User: How can a nanobody grip a patch of acidic side chains and exposed backbone, with little hydrophobic surface to bury? The site is on 5-formyltetrahydrofolate cyclo-ligase from Candidatus Kinetoplastibacterium.

Target: MTNKKIRSILKIKRLEMSAEERDIDSDSIQKQLFHWIKNITANSLKTENSLQIATFWPMKLEPNIIWLNNKLSELENVNLSLPVTKDSDRYLEFREWDPSVQLIKGKYGILEPYSKSVITKPNIIFVPTLGYSNVGDRIGYGSGYYDRTLAELINQNYKFITIGIAWDQGLITESYKAAQHDIRLNAIVTPSGWINKSYKEYIP

Starting nanobody: QVQLVESGGALVQPGGSLRLSCAASGFLSKARFLRWYRQAPGKEREWVAGMSYEDGQPSYEDSVKGRFTISRDDARNTVYLQMNSLKPEDTAVYYCNVKLDRNYWGQGTQVTVSS

A model of the two together, with the target as the first chain:
């Protein structure tokens, strides 16, 4: 089965979720992530002044993490950023975001932060994830922005953690062939829990 | 080090107005965000209004848009929240917050909207 066909199936499964299911399952994802980040910040020594988290603004059928983003912005030592499309075709740039930063419609209708501050070395990256395998393989929406951006960050030789955010229905049970440029995520969070739970071993 | 002191909280009738002030000890010129939060009894603290210091553009939570105005006075090193057309659901402790390298919080000021 091709990756294009797999994406089509996963998109249909998302359309089949009710609004109530999305709300309940989004709340579960957000609470799990908030608990995890609080534990990291509570255990953080003063090696870094702040934890840099690249998050995202959810599209209609994605897990809604708006509450999470707002609650994280309240934490003493957490800074947030959102992706902005750089030079139409290649990479994401992460620009600082806060509830006080206006969101504007950017390329492809995606809301982007009206901010000039670029975050070049996020510690944690939340990755919107259409599909995933039990070992952290990711299928995105097909544009490749996250894959190219993560590959570039890996080339910069610093440590960061990638967390895929997905629905339970995003689990790929059929054979899947990762493309040569795909980046395997460190962990996946779903409403039912964590997949590939090695995240403690990747904390910077 | 930044210390924040809120003032101006009071008991007011529905439809009334209040102006909250947040005096900062030190210059806000290194701040990234100036914010107001509130926490109603039994509820989580929530963001109400804020602005990016760099461009001064205000943003508001939907339930307060058109009624609340955030502003600042750089000479007095003070952030304001003008609250008009107050409703009972605006009853909360209001907190000033300044984001520099980390979050700095004030002690809060009580606003009560009751007939």
């Amino acid at each position: 089965m091709t990756n294009k066909k797999i994406r089509s199936i996963l998109k249909i499964k998302r359309l089949e979720m009710s609004a109530e299911e999305r709300d309940i399952d989004s709340d579960s994802i957000q609470k799990q992530l908030f608990h995890w980040i609080k534990n990291i910040t509570a255990n953080s020594l003063k090696t870094e002044n702040s934890l840099q988290i690249a998050t995202f603004w959810p599209m209609k059928l994605e897990p809604n993490i708006i509450w999470l983003n707002n609650k994280l912005s309240e934490l003493e030592n957490v800074n947030l950023s959102l992706p902005v499309t750089k030079d139409s075709d290649r990479y994401l740039e992460f620009r600082e975001w806060d509830p006080s930063v206006q969101l504007i419609k950017g390329k492809y209708g995606i809301l982007e932060p009206y901010s000039k501050s670029v975050i070049t070395k996020p510690n944690i990256i939340f990755v919107p994830t259409l599909g995933y395998s039990n070992v952290g393989d990711r299928i995105g929406y097909g544009s490749g922005y996250y894959d190219r951006t993560l590959a570039e960050l890996i080339n910069q030789n610093y440590k960061f953690i990638t967390i895929g955010i997905a629905w339970d229905q995003g689990l790929i049970t059929e054979s899947y062939k990762a493309a040569q440029h795909d980046i395997r995520l460190n962990a996946i969070v779903t409403p039912s829990g964590w997949i590939n739970k090695s995240y403690k071993e990747y904390i910077p | 080090q930044v210390q924040l002191v809120e003032s101006g909280g009071a008991l007011v009738q529905p439809g009334g107005s209040l102006r909250l002030s947040c005096a900062a000890s030190g210059f806000l010129s290194k701040a990234r965000f100036l914010r107001w939060y509130r926490q109603a009894p039994g509820k989580e603290r929530e963001w109400v209004a804020g602005m990016s210091y760099e461009d001064g553009q205000p943003s508001y939570e939907d339930s307060v848009k058109g009624r609340f105005t955030i502003s600042r006075d750089d000479a007095r090193n003070t952030v304001y929240l003008q609250m008009n057309s107050l409703k009972p659901e605006d009853t909360a402790v209001y907190y000033c917050n300044v984001k520099l390298d980390r979050n700095y919080w004030g002690q809060g000021t009580q606003v009560t909207v009751s007939s």

Advisor: It must offer charges and hydrogen bonds that repay the displaced water. Every structure and outcome here is computed, not measured. Each design is compared with the template, the best so far, and mutations are always the binder's.

User: Binder G50 and D55 only graze target S100 and Y114, respectively. Say whether G50N+D55L raises binding.

Advisor: It doesn't; predicted binding falls sharply. No reliable pose emerges, so contacts cannot say which mutation is responsible.

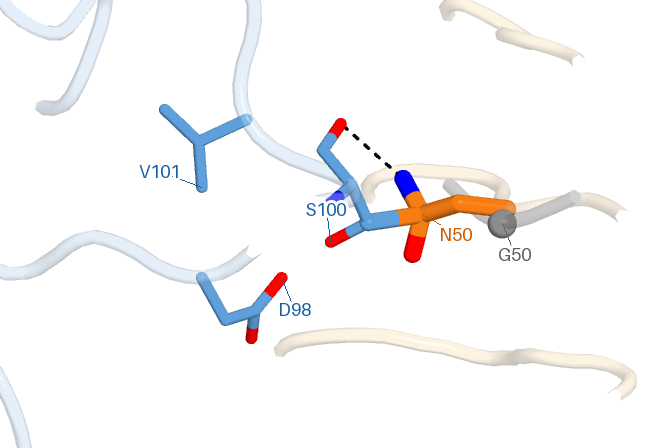
G50N beside target D98, S100 and V101, with the old side chain gray, the new one orange and target residues blue. The close-ups each come from a single predicted structure, whose polar contacts are dashed; only those that persist from model to model count as bonds in the text.

User: Binder F33 rests against target E96, D98 and V101, while binder N103 hydrogen-bonds to the target backbone from S73 to E76. Characterise the effect of F33I+N103R.

Advisor: Unfavourable: modelled binding suffers badly. The pose is uncertain, and disturbing either set of contacts could be the cause.

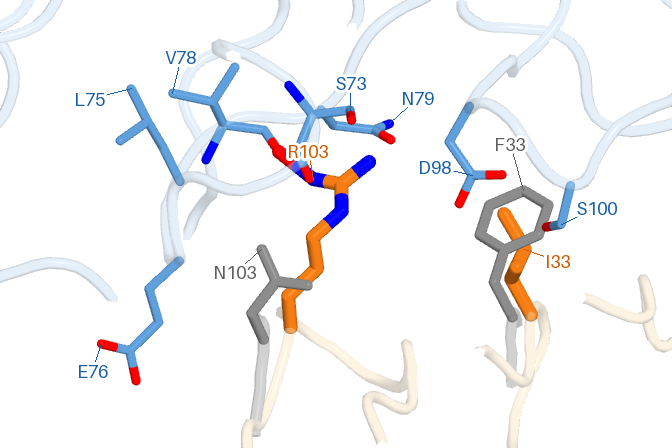
F33I+N103R with target S73, L75, E76 and D98.

User: Binder S52 brushes target S100, and binder N103 holds that backbone stretch. Does binding get worse or better with S52R+N103R?

Advisor: Much worse, the prediction says. Binder R52 reaches the target backbone at Y114, and R103 at S73, L75 and V78, but binder R32, W47 and K99 lose hydrogen bonds. Fitting the arginines may displace the rest.

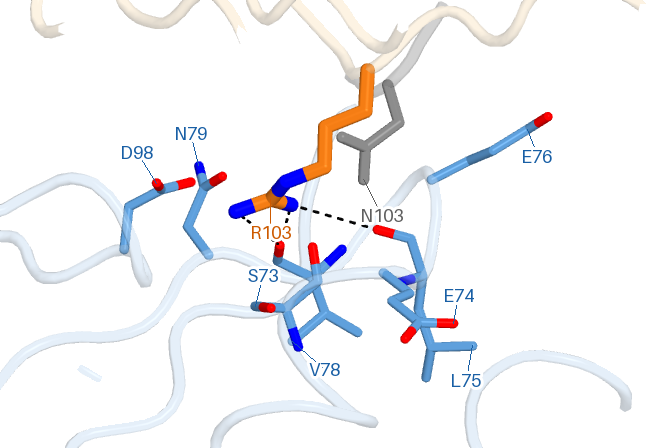
N103R with target S73, L75 and V78.

User: Binder R102, in CDR3, lies against target E76. Is the nanobody improved by R102E?

Advisor: It appears so: predicted binding improves, and this becomes the template. Binder E102 sits near the like charge of target E76, binder E44 gains packing against target W67, and some CDR3 hydrogen bonds disappear. These contacts don't explain the gain.

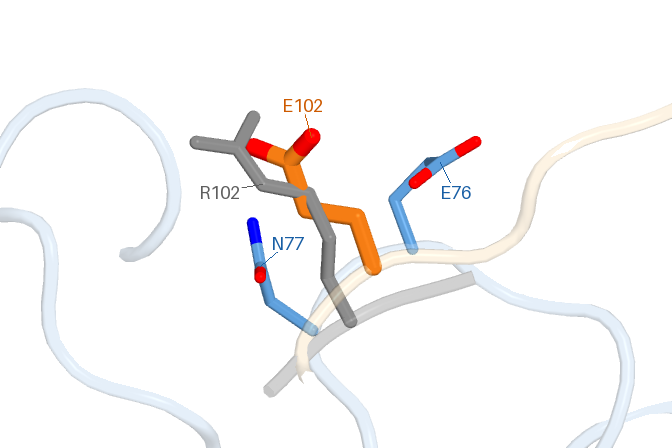
R102E beside target E76 and N77.

User: Binder R32 hydrogen-bonds to target N79 and salt-bridges E96; binder S52 skims target S100. Any binding penalty from R32K+S52V?

Advisor: None predicted, and no bonus either, so the template stays. The lysine keeps the salt bridge but not the hydrogen bond, and the valine meets target V101. Loss and gain may cancel.

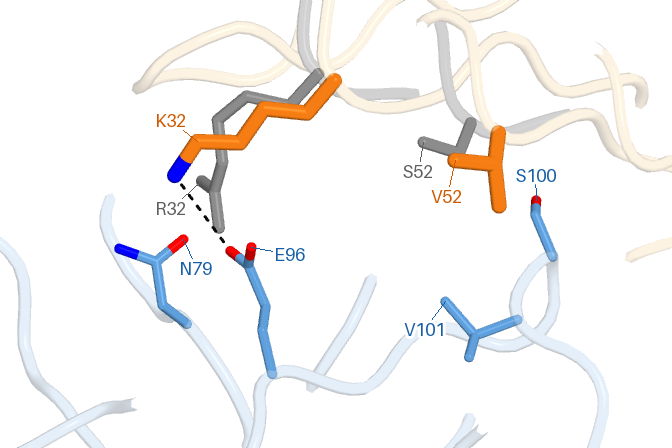
R32K+S52V with target N79, E96, S100 and V101.

User: Binder R32 and F33, in CDR1, both contact target E96, and the ring also covers D98 and V101. Say whether R32K+F33A raises binding.

Advisor: It doesn't; computed binding drops steeply, with no dependable pose. Since R32K is tolerated alongside S52V, losing the ring is the likelier cause.

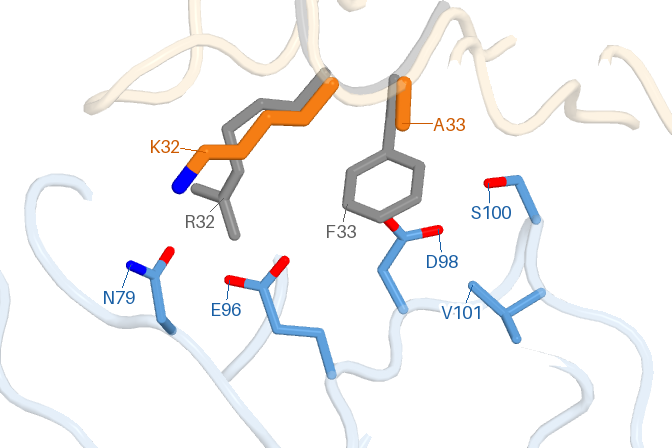
R32K+F33A with target N79, E96, D98 and V101.

User: Binder R35 salt-bridges target D98 and hydrogen-bonds to the S73 backbone. Characterise the effect of R35S.

Advisor: Unfavourable: predicted binding suffers greatly, and the placement is unresolved. Serine is short and neutral, so it probably forfeits links this template relies on.

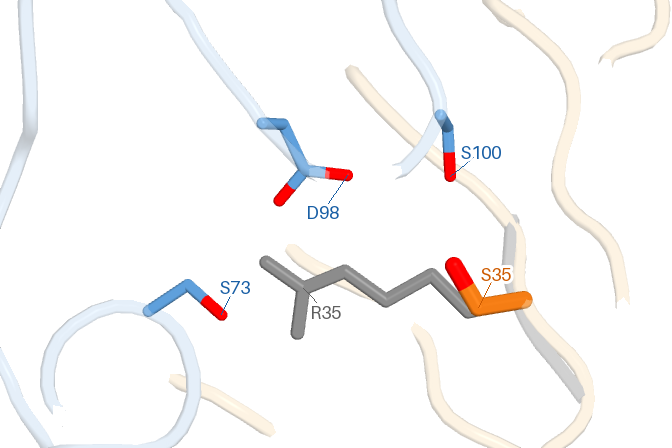
R35S laid onto the template's pose, with target S73, D98 and S100.

User: Binder N103 now hydrogen-bonds with target E74, L75 and E76. Is binding worse or better with N103Y?

Advisor: Far worse, by prediction. No trustworthy pose results; a bulky ring probably cannot copy the small amide's fit to the backbone.

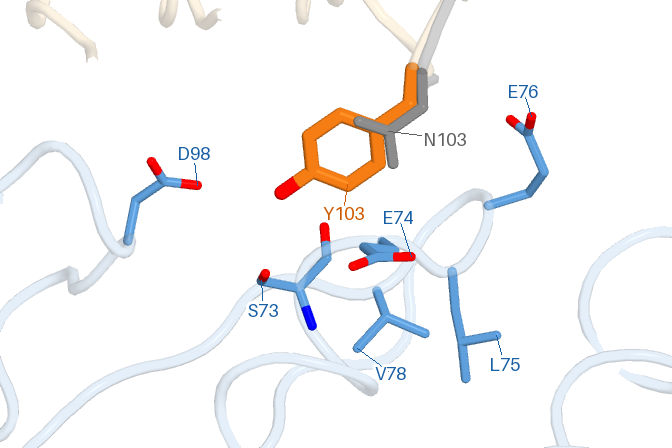
N103Y laid onto the template's pose, with target E74, L75 and E76.

User: Binder G50 lightly touches target S100, as binder D101 does target S50 and N77. Is the nanobody improved by G50L+D101T?

Advisor: It appears not; modelled binding worsens greatly, without a settled pose. Binder position 50 may lack room for a side chain, though neither mutation is isolated.

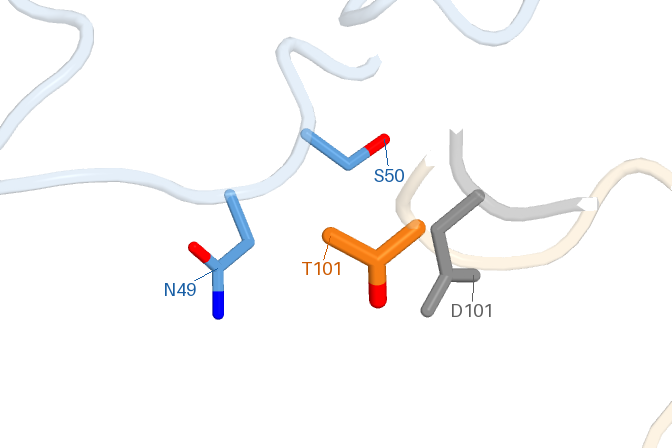
D101T beside target N49 and S50.

User: Binder F33 covers target E96, D98 and V101. Any binding penalty from F33I alone?

Advisor: Yes, a large predicted penalty, and no credible pose. Hydrophobicity alone seems insufficient: a branched chain may not reproduce the flat ring's packing.

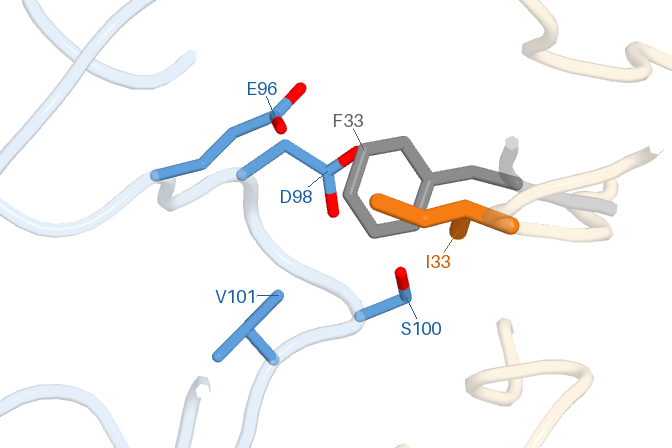
F33I with target E96, D98 and V101.

User: Binder G50 grazes target S100, and binder S59 presses against it. Say whether G50I+S59M raises binding.

Advisor: It doesn't; expected binding is far lower, and the pose is doubtful. Crowding around target S100 is plausible from either mutation.

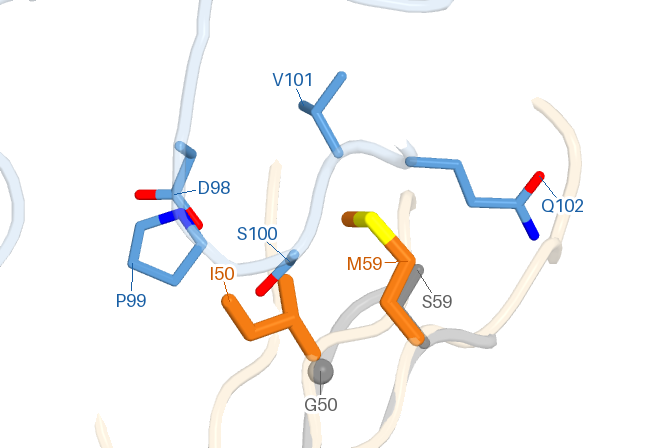
G50I+S59M laid onto the template's pose, with target P99, S100 and Q102.

User: Binder Q57 skims target S100 and Q102, while binder F33 lies over target E96, D98 and V101. Characterise the effect of F33H+Q57R.

Advisor: Unfavourable: computed binding suffers heavily. The histidine hydrogen-bonds to target E96 and touches D98 but leaves V101, while the arginine meets target Q102. Extra CDR2 contacts don't compensate, perhaps because phenylalanine's nonpolar face matters more, though Q57R could contribute.

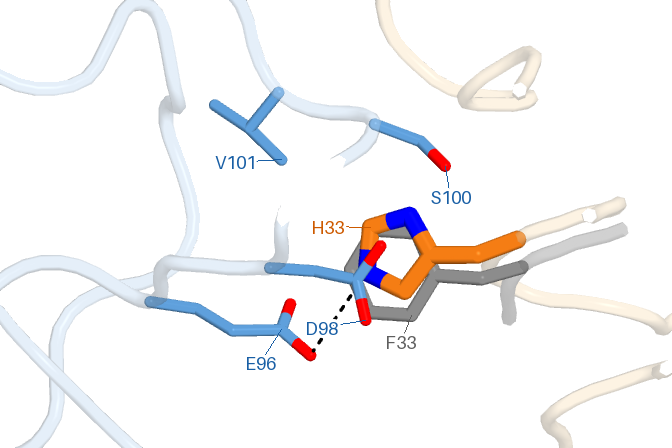
F33H with target E96, D98 and V101.

User: Binder S59 leans on target S100, and binder D101 hardly reaches target S50 and N77. Does binding get worse or better with S59N+D101N?

Advisor: Better, as modelled, and both mutations join the template. Binder N59 hydrogen-bonds to the target's P99 backbone and contacts S100 and Q102. Binder N101 hydrogen-bonds to target S50 and pairs backbones with N77. Neutral amides seem to suit these polar loops, but the credit can't be divided.

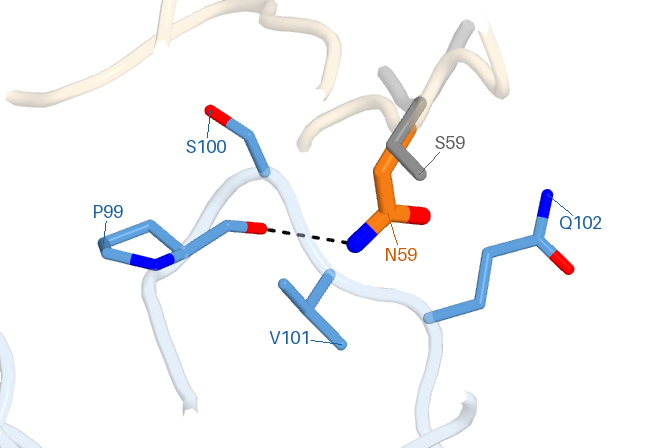
S59N with target P99, S100 and Q102.

User: Binder P58 makes a backbone hydrogen bond to target Q102. Is the nanobody improved by P58Y?

Advisor: It appears not; predicted binding is about level, and the template stays. The bond survives, presumably because it needs no particular side chain, and added CDR2 contacts bring no evident benefit.

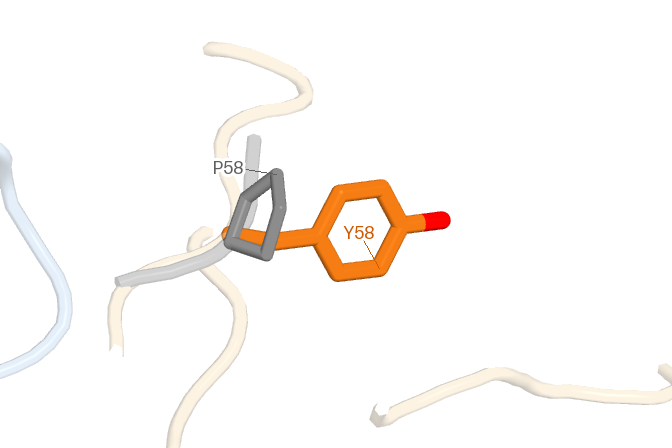
P58Y, with no target residue near enough to draw.

User: Binder R35 still links target S73 and D98. Any binding penalty from R35T?

Advisor: Yes, a heavy computed penalty. Threonine only brushes target D98 and S100, and CDR3 hydrogen bonds rearrange. This template, too, seems to need the arginine's reach or charge.

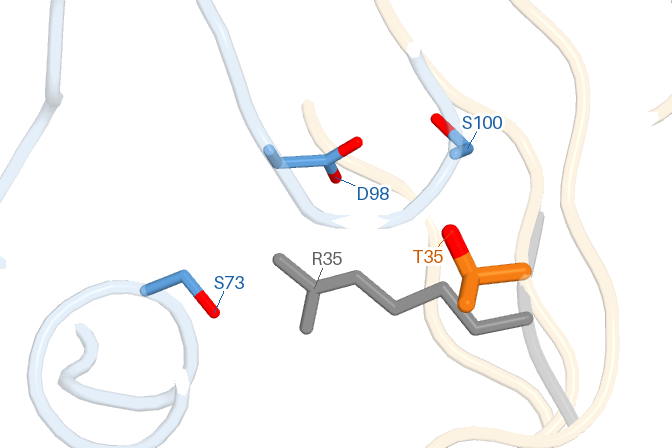
R35T with target S73, D98 and S100.

User: Binder N103 still bonds with target E74, L75 and E76. Say whether N103Y raises binding in the current template.

Advisor: It doesn't; predicted binding is again far lower. Tyrosine bonds to the target's S73 backbone and lies against E74 and L75, but binder K99 and N101 lose hydrogen bonds. Its bulk probably unsettles CDR3.

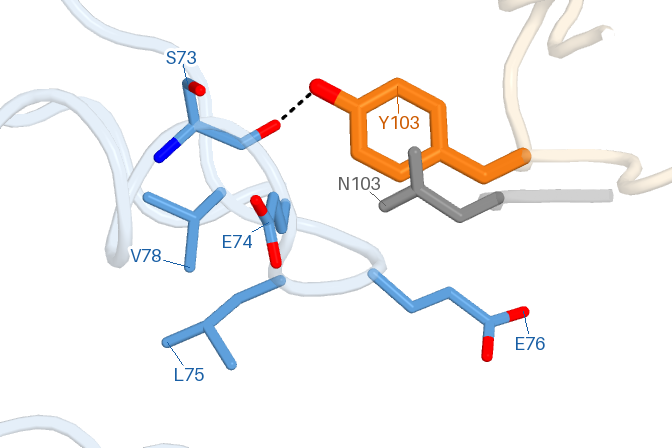
N103Y with target S73, E74 and L75.

User: Binder R35 holds target S73 and D98, while binder E102 scarcely meets target E76. Characterise the effect of R35S+E102R.

Advisor: Favourable: predicted binding improves, making this the template. Binder S35 hydrogen-bonds to target S100, binder K99 picks up the target's S73 backbone, and binder R102 loosely borders target loops including E48 and E76. Restoring positive charge at 102 may offset its loss at 35, but E102R isn't tested alone here.

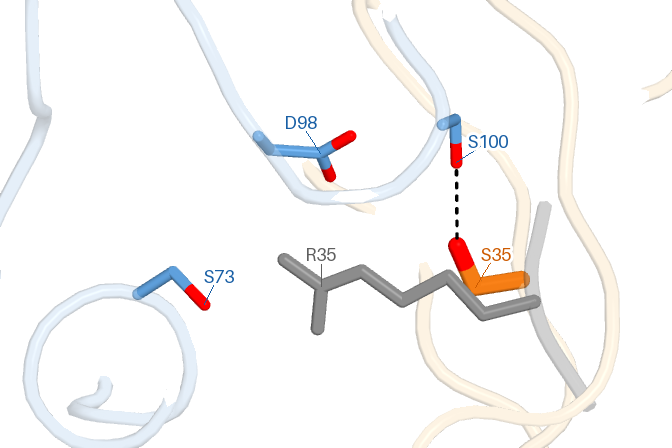
R35S with target S73, D98 and S100.

User: Which design is best overall?

Advisor: That one, which is R35S+S59N+D101N relative to the start, with position 102 back to arginine. It is predicted to bind far better than the starting nanobody, in a confidently modelled pose.

Final nanobody: QVQLVESGGALVQPGGSLRLSCAASGFLSKARFLSWYRQAPGKEREWVAGMSYEDGQPNYEDSVKGRFTISRDDARNTVYLQMNSLKPEDTAVYYCNVKLNRNYWGQGTQVTVSS

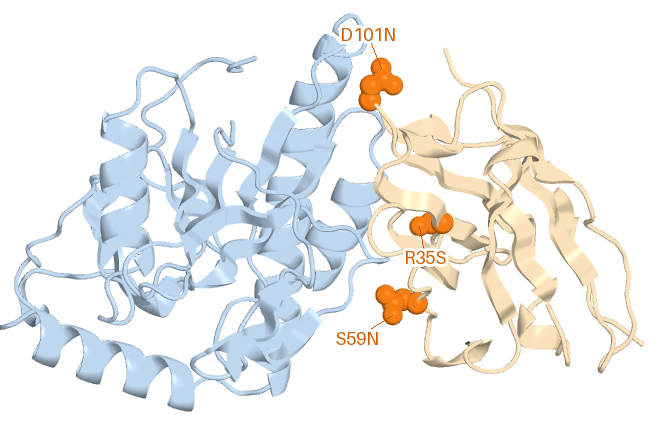
The whole final complex, target pale blue and binder pale orange, with side chains that differ from the start as orange spheres.

User: What does this target want from a binder?

Advisor: The predictions favor phenylalanine at binder position 33, over target E96, D98 and V101, and a compact asparagine at binder 103, against the target backbone around L75 and E76. Asparagines at binder 59 and 101 are favored as a pair.

They also favor positive partners for the acids: binder R32, R45 and K99 meet target E96, E74 and D98, respectively. Framework aromatics supply packing, with binder Y37 and W105 on target E74, and binder W47 on target P99 and S100.

They argue against replacing binder F33 or enlarging N103 and, less certainly, against enlarging G50, which changes only alongside other mutations. Binder position 35 depends on context: a small hydroxyl side chain fares poorly with E102, yet serine works in the design carrying R102.